A surface made largely of nonpolar side chains and exposed backbone poses a double chemical problem: a binder must fit the greasy patches while supplying hydrogen bonds to the polar groups it covers. This site on Na+/H+ antiporter subunit E, from the PVC group, presented that problem across helices, loops and strands. All structures and binding outcomes described here came from computation, and none from experiment.

Target sequence: MSGAQPERSPFALRVLRSIGFIFFFLKELLVSSVRVAVDVIKPTISFQPGVIAFPLRASSDMEIMLLANVISLTPGTLSLDVSEDRKTLYIHAMYAADPEAVRAEIREGLEKRLLEAVR

The starting design was a 69-residue minibinder with an N-terminal loop and two helices: EIVKNYDPEKTKKVYKKNFKKRLILQVKFLKLLVLFILGDDSEEAKEFAEEFAEEALELQRESAEEVLA

Structure prediction before any mutation:
């Protein structure tokens, strides 16, 4: 009688999603680290930094804190502050020439996977 | 929303200065994720998490002040 589709398998599914997040995050760290290392060593400037307002899908304090830390640890981005209504995270990005691309990358890469792992 | 073009030379210096500290914290964060998956709530795991949180907050605050100055 295990043929039901439970909304979530509490431990096994969460472990699987967390392992997936770890591999995704590790890949992101390696790629971003190489890119940032190259750009800080180069004598020329090839990036346009800025502050980006990121609308949060994360809602609980734990989700927001975790996302903000992951963003700050990712080379090339830094979490600055969360709005008082907790709907917006302000991010300094080294590569902010296309703010919508940065928001989409964070939303579909980091935030989506993080929320899948913890929810 | 709020988008400012900050000085690229200053940005380069800040991210270059903190690059190694950020890498070390990345490794510590991966350890925390492993501990979370294993469900380890020992006192050693709690102390490690607290130390990580303090170090991460310090680096974030320092970096933010430097990029915003």

A script chose the swaps, applying each set to the best design so far.

## Round 1: positions 11, 37 and 60

T11I/I37Q/Q60M was far less likely to bind, by the model. Binder Ile37 had rested against target Val15, Ser18, Ile19 and Ile22, a mostly nonpolar patch that may suit glutamine poorly. Methionine also lacked the amide with which binder Gln60 could hydrogen-bond to the target's Ser79 backbone. The variant could not be placed reliably, so these explanations remained tentative.

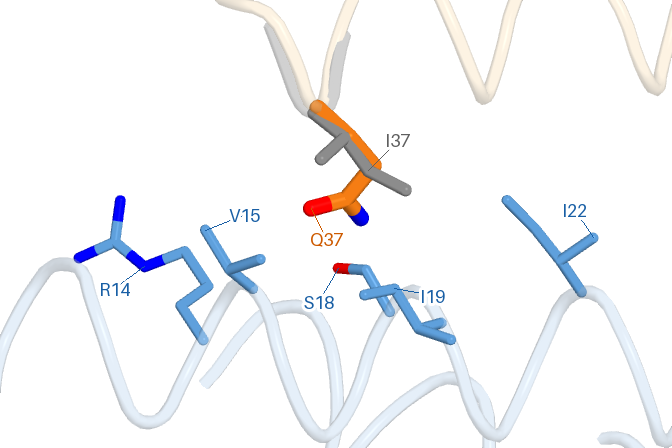
I37Q laid onto the earlier pose, with the old side chain gray, the new one orange, and target residues including Val15, Ile19 and Ile22 blue. Throughout, dashed lines are the polar contacts of just the one model drawn; the discussion ignores those that don't recur across predictions.

## Round 2: positions 19, 22 and 34

Predicted affinity was lower for F19A/R22M/V34F. Alanine gave up the packing of binder Phe19 against target Ser33, Val36 and Ala37. Methionine reached target Leu73 but forfeited arginine's hydrogen bond to the neighboring Ser72 backbone, and binder Phe34 found no lasting partner. Either loss could have mattered.

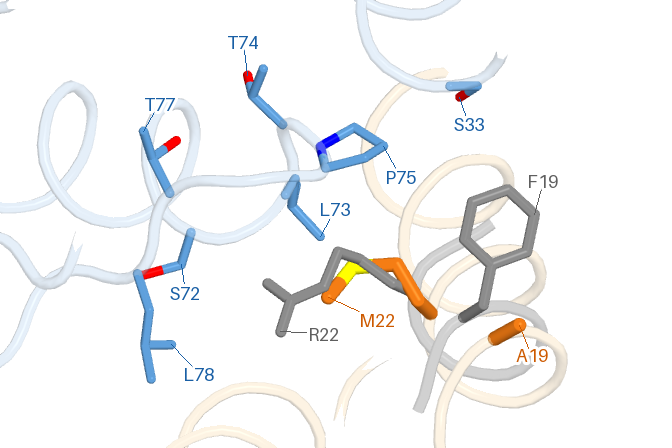
R22M and F19A beside target Ser33, Ser72 and Leu73.

## Round 3: positions 6, 9 and 29

Y6V/E9Y/F29L left predicted binding essentially unchanged and was not kept. Binder Leu29 retained target Phe25 and Leu73 but lost Leu66 and Val70, while binder Tyr9 only grazed target Ile45. New packing between the binder's N-terminal loop and target Val51 and Ala53 may have compensated.

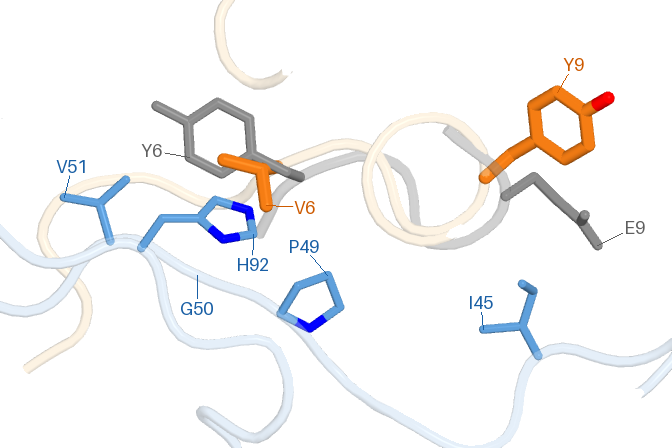
Y6V and E9Y near target Ile45, Pro49 and His92.

## Round 4: positions 6, 15 and 22

Y6F/Y15F/R22Y underperformed in silico. Binder Tyr15 had hydrogen-bonded to both the backbone and side chain of target His92, and phenylalanine lacks the necessary hydroxyl. That was a plausible cost, but three simultaneous swaps and an uncertain binding geometry left the cause open.

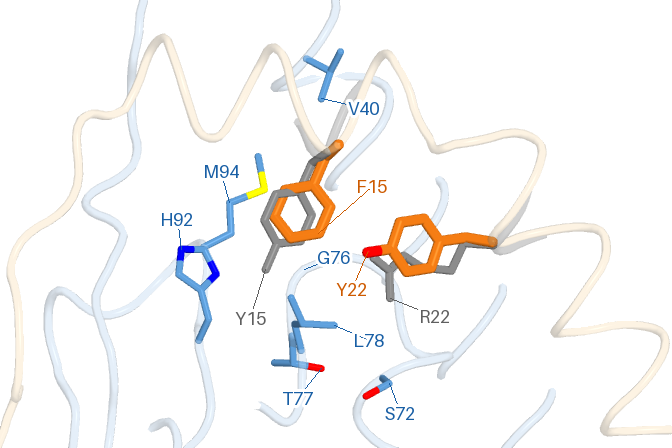
Y15F and R22Y with target Ser72, His92 and Met94.

## Round 5: positions 1, 33 and 67

E1Q/L33M/V67L outperformed the starting design in silico and became the best design so far. Binder Gln1 brushed more of the target, including Val51 and Pro99, but binder Met33 lost target Ile22 and binder Leu67 lost target Leu78. These contacts did not explain the gain.

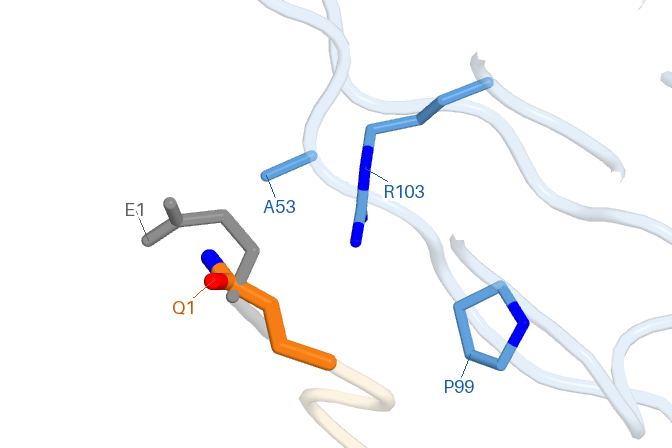
E1Q near target Ala53, Pro99 and Arg103, with the old binder laid onto the new pose.

## Round 6: position 19

Predicted binding was weaker with F19W. Tryptophan failed to keep phenylalanine's contacts with target Ser33, Val36 and Ala37, and nearby binder Tyr15 traded its backbone hydrogen bond from target His92 to Gly76. The larger ring probably fitted this helical surface poorly and disturbed its neighbors.

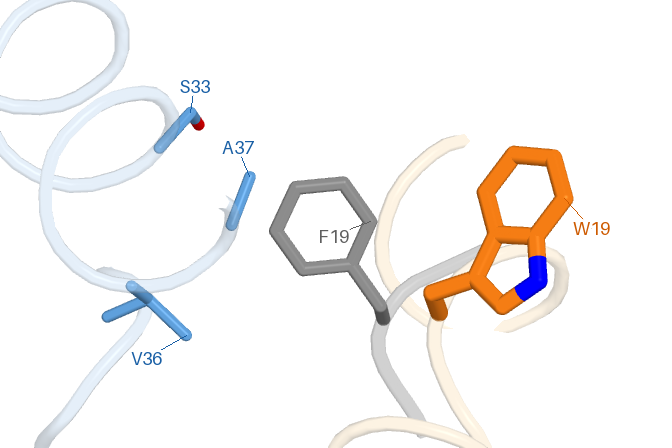
F19W beside target Ser33, Val36 and Ala37.

## Round 7: position 26

Q26R lowered predicted affinity. Arginine preserved the hydrogen bond to the target's Leu73 backbone and the contact with Pro75, but no longer lay against target Leu29. A shorter, neutral amide seemed better suited to these nonpolar surroundings.

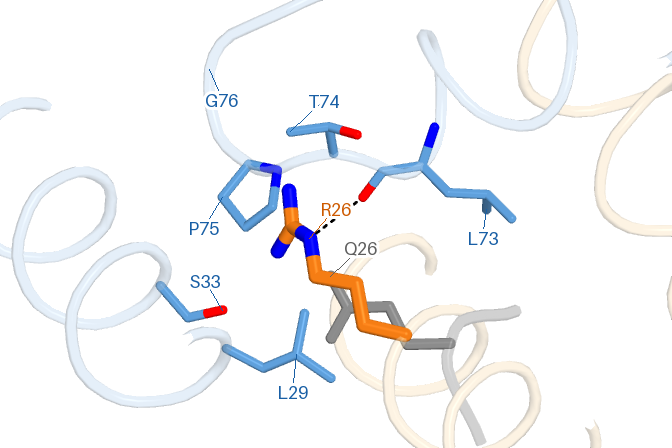
Q26R among target Leu29, Leu73 and Pro75.

## Round 8: positions 6, 22 and 23

Y6P/R22Q/L23F was more likely to bind, by the model, and was carried forward. Binder Gln22 kept hydrogen bonds to the backbone of target Ser72 and Thr74, though not Thr77. Binder Pro6 retained only target His92, and binder Phe23 made no persistent contact. Proline may have stiffened the loop, but the contacts themselves offered no explanation.

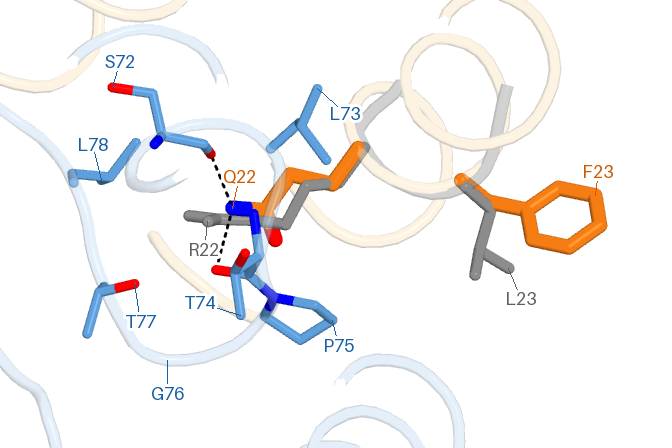
R22Q and L23F alongside target Ser72 through Leu78.

## Round 9: positions 2, 9 and 63

With I2R/E9A/S63N, predicted binding was much weaker. Binder Arg2 merely skimmed target Gly50 and Val51, binder Ala9 nearly lost target Ile45, and binder Asn63 still met target Leu78. Elsewhere, binder Gln22 lost its hydrogen bond to target Thr74. No single change clearly accounted for so large a drop.

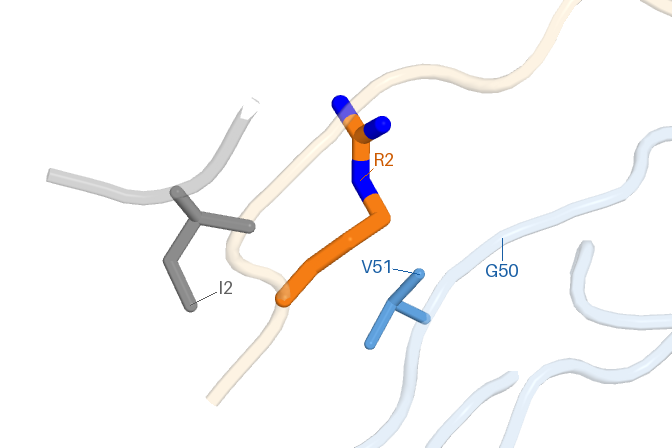
I2R near target Gly50 and Val51, with the old binder laid onto the new pose.

## Round 10: positions 11, 12 and 60

T11F/K12N/Q60S underperformed by a wide margin in silico, yielding no dependable bound structure. Binder Thr11 had nestled among target Phe47, Pro49, His92 and Met94, where a ring may have lacked room. Binder Lys12 had lain along target Val40 and Ile45 and hydrogen-bonded to the Lys42 backbone, a reach that asparagine probably could not match.

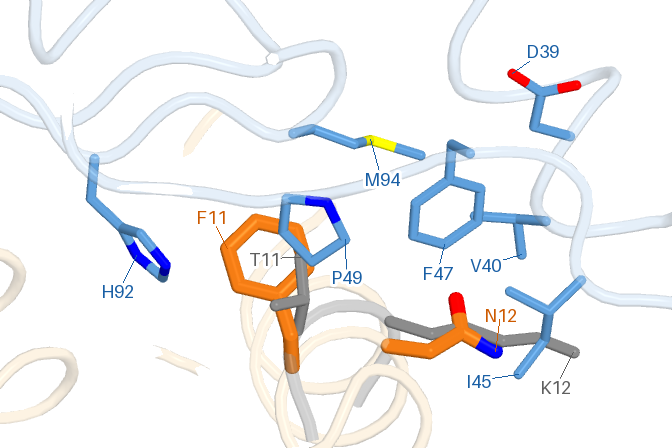
T11F and K12N with target Val40, Ile45, Phe47 and Met94.

## Round 11: position 56

A56F was less likely to bind, by the model. The ring extended alanine's contact with target Asn69 to Ser72 and Leu73. However, binder Pro8, Thr11 and Tyr15 lost packing against target Ile45, Met94 and Thr77, respectively. Those losses along the first helix may have outweighed both the added packing and new hydrogen bonds elsewhere.

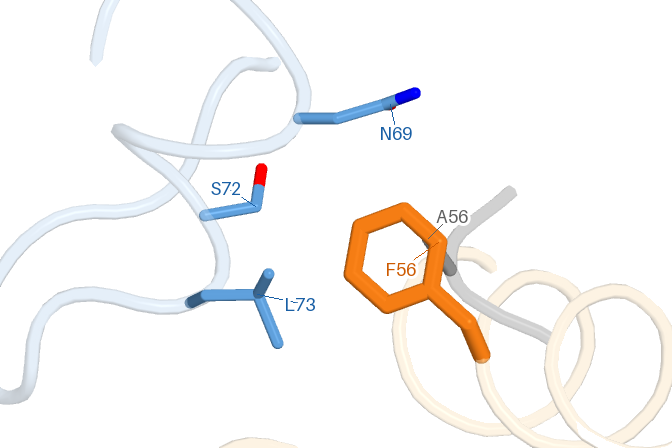
A56F beside target Asn69, Ser72 and Leu73.

## Round 12: positions 8, 9 and 19

Predicted affinity was far lower for P8I/E9L/F19N. Binder Ile8 added target Phe47, but binder Leu9 left target Ile45, and binder Asn19 abandoned the patch around target Val36. Although its effect was not isolated, asparagine, like alanine and tryptophan, failed to reproduce phenylalanine's packing.

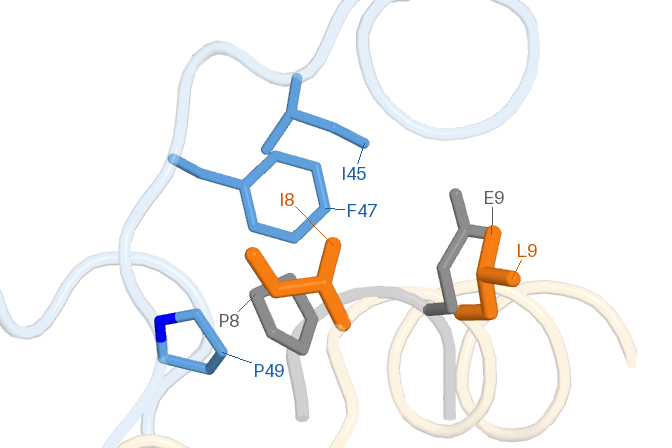
P8I and E9L near target Ile45, Phe47 and Pro49.

## Round 13: position 52

F52Y strengthened predicted binding and was retained. Phenylalanine had leaned on target Leu73, whereas tyrosine packed against target Asn69 and hydrogen-bonded to it. The hydroxyl probably helped by satisfying a polar side chain in a largely nonpolar helix. Binder Gln60 also regained its hydrogen bond to target Ser79, although binder Gln22 lost one to target Thr74.

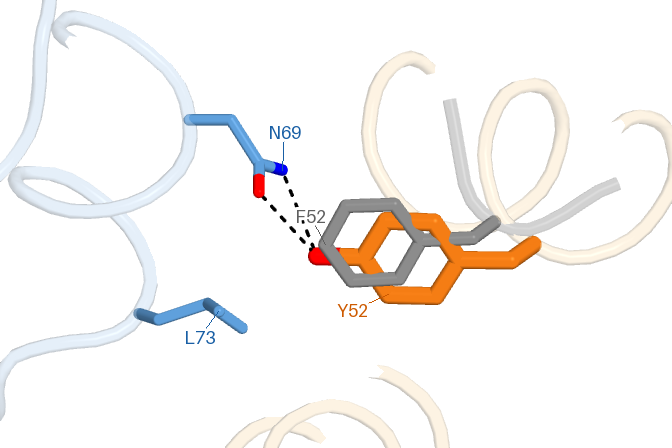
F52Y with target Asn69 and Leu73.

## Round 14: positions 3, 56 and 59

V3I/A56F/L59F had higher predicted affinity and became the best design so far. Where valine had made no stable contact, binder Ile3 packed against target Val51, Ala53 and Tyr90. Both it and binder Lys4 formed backbone hydrogen bonds with target Val51, as an added strand would. Binder Phe56 covered target Asn69 and Ser72, and binder Phe59 reached target Leu78. Since A56F alone had underperformed before Tyr52 was introduced, it either depended on context or was carried by the other swaps.

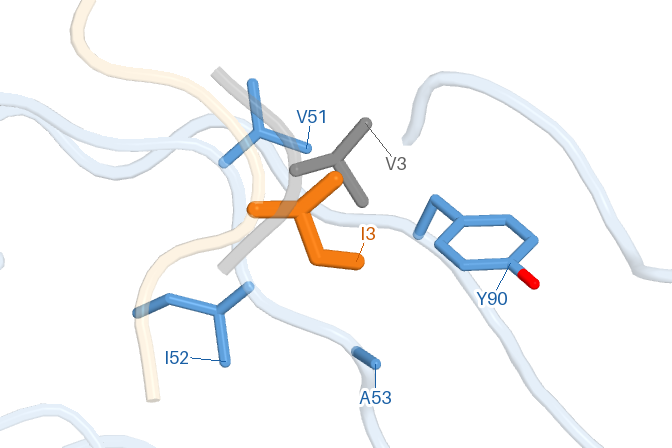
V3I beside target Val51, Ile52, Ala53 and Tyr90.

## Round 15: threonine at position 2

I2T made little difference to predicted affinity and was set aside. Threonine lost isoleucine's packing against target Gly50, Ala96 and Pro99, and binder Lys4 lost its hydrogen bond to target Val51. These contacts apparently contributed little.

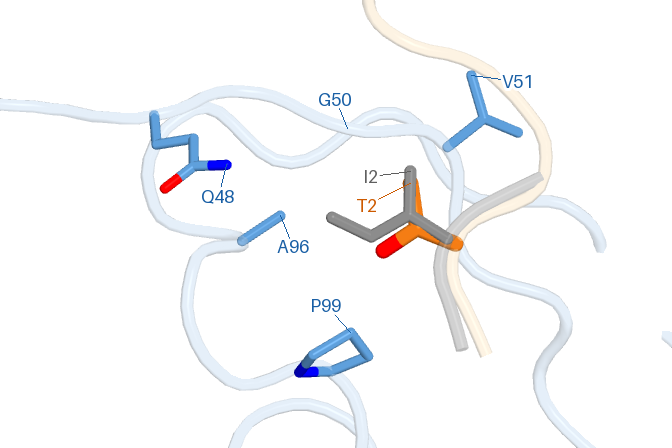
I2T near target Gly50, Val51, Ala96 and Pro99.

## Round 16: asparagine at position 2

I2N performed on a par with the best design so far in silico, so isoleucine stayed. Asparagine surrendered the same packing and only brushed target Val51, again suggesting that small polar residues were tolerated here.

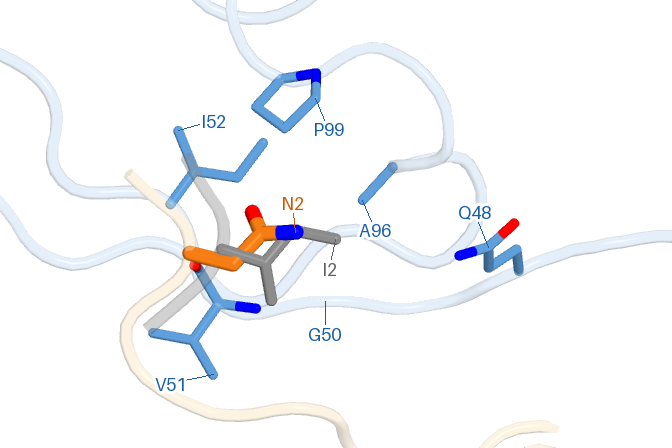
I2N with target Gly50, Val51, Ala96 and Pro99.

## Round 17: position 30

Predicted binding was weaker after L30K. Leucine had packed against target Leu26, while lysine held no consistent contact, probably because this nonpolar helix face offered its charge no partner.

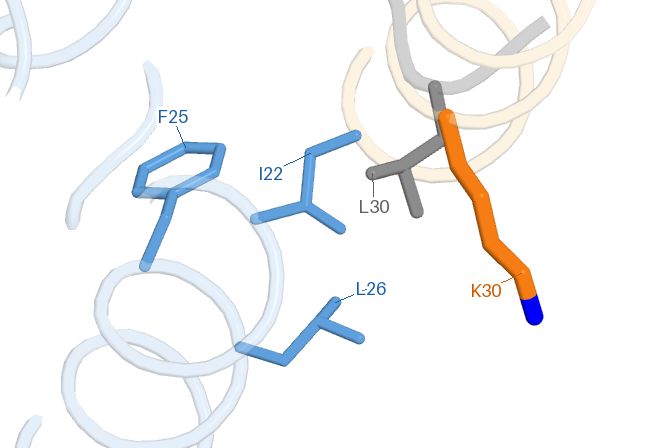
L30K opposite target Ile22, Phe25 and Leu26.

## What the predictions favored

The best design overall emerged in round 14 and far outperformed the start in silico. It carried E1Q/V3I/Y6P/R22Q/L23F/L33M/F52Y/A56F/L59F/V67L, and its interface was modelled with confidence.

Final sequence: QIIKNPDPEKTKKVYKKNFKKQFILQVKFLKLMVLFILGDDSEEAKEFAEEYAEEFLEFQRESAEELLA

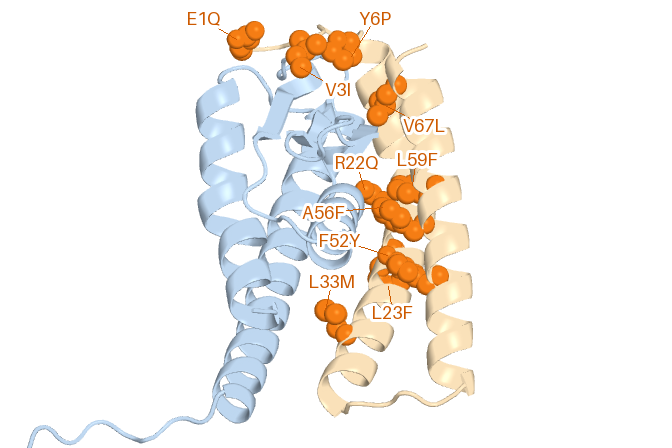
The final complex, with the target pale blue, the binder pale orange, and side chains that differ from the start as orange spheres.

The binder's first helix carried most of the modelled interface. The predictions favored nonpolar side chains of fitting size there: binder Phe19 against target Ser33, Val36 and Ala37, and binder Leu30 against target Leu26. Between them, binder Gln22 and Gln26 supplied neutral amides to the backbone of target Ser72 and Leu73. The binder's compact Thr11, long Lys12 and hydroxyl-bearing Tyr15 also appeared worth keeping, as did Ile37, although none was tested alone.

On the second helix, the clearest predicted preference was for binder Tyr52, hydrogen-bonded to target Asn69. Aromatic rings at binder positions 56 and 59 were favored only as a set with Ile3, which lay along the target's Val51 strand. Binder position 2 accepted threonine or asparagine.

The predictions argued against an oversized ring at binder position 19 and positive charge at positions 26 and 30. Less directly, they disfavored small or polar residues at position 19 and added bulk at position 11.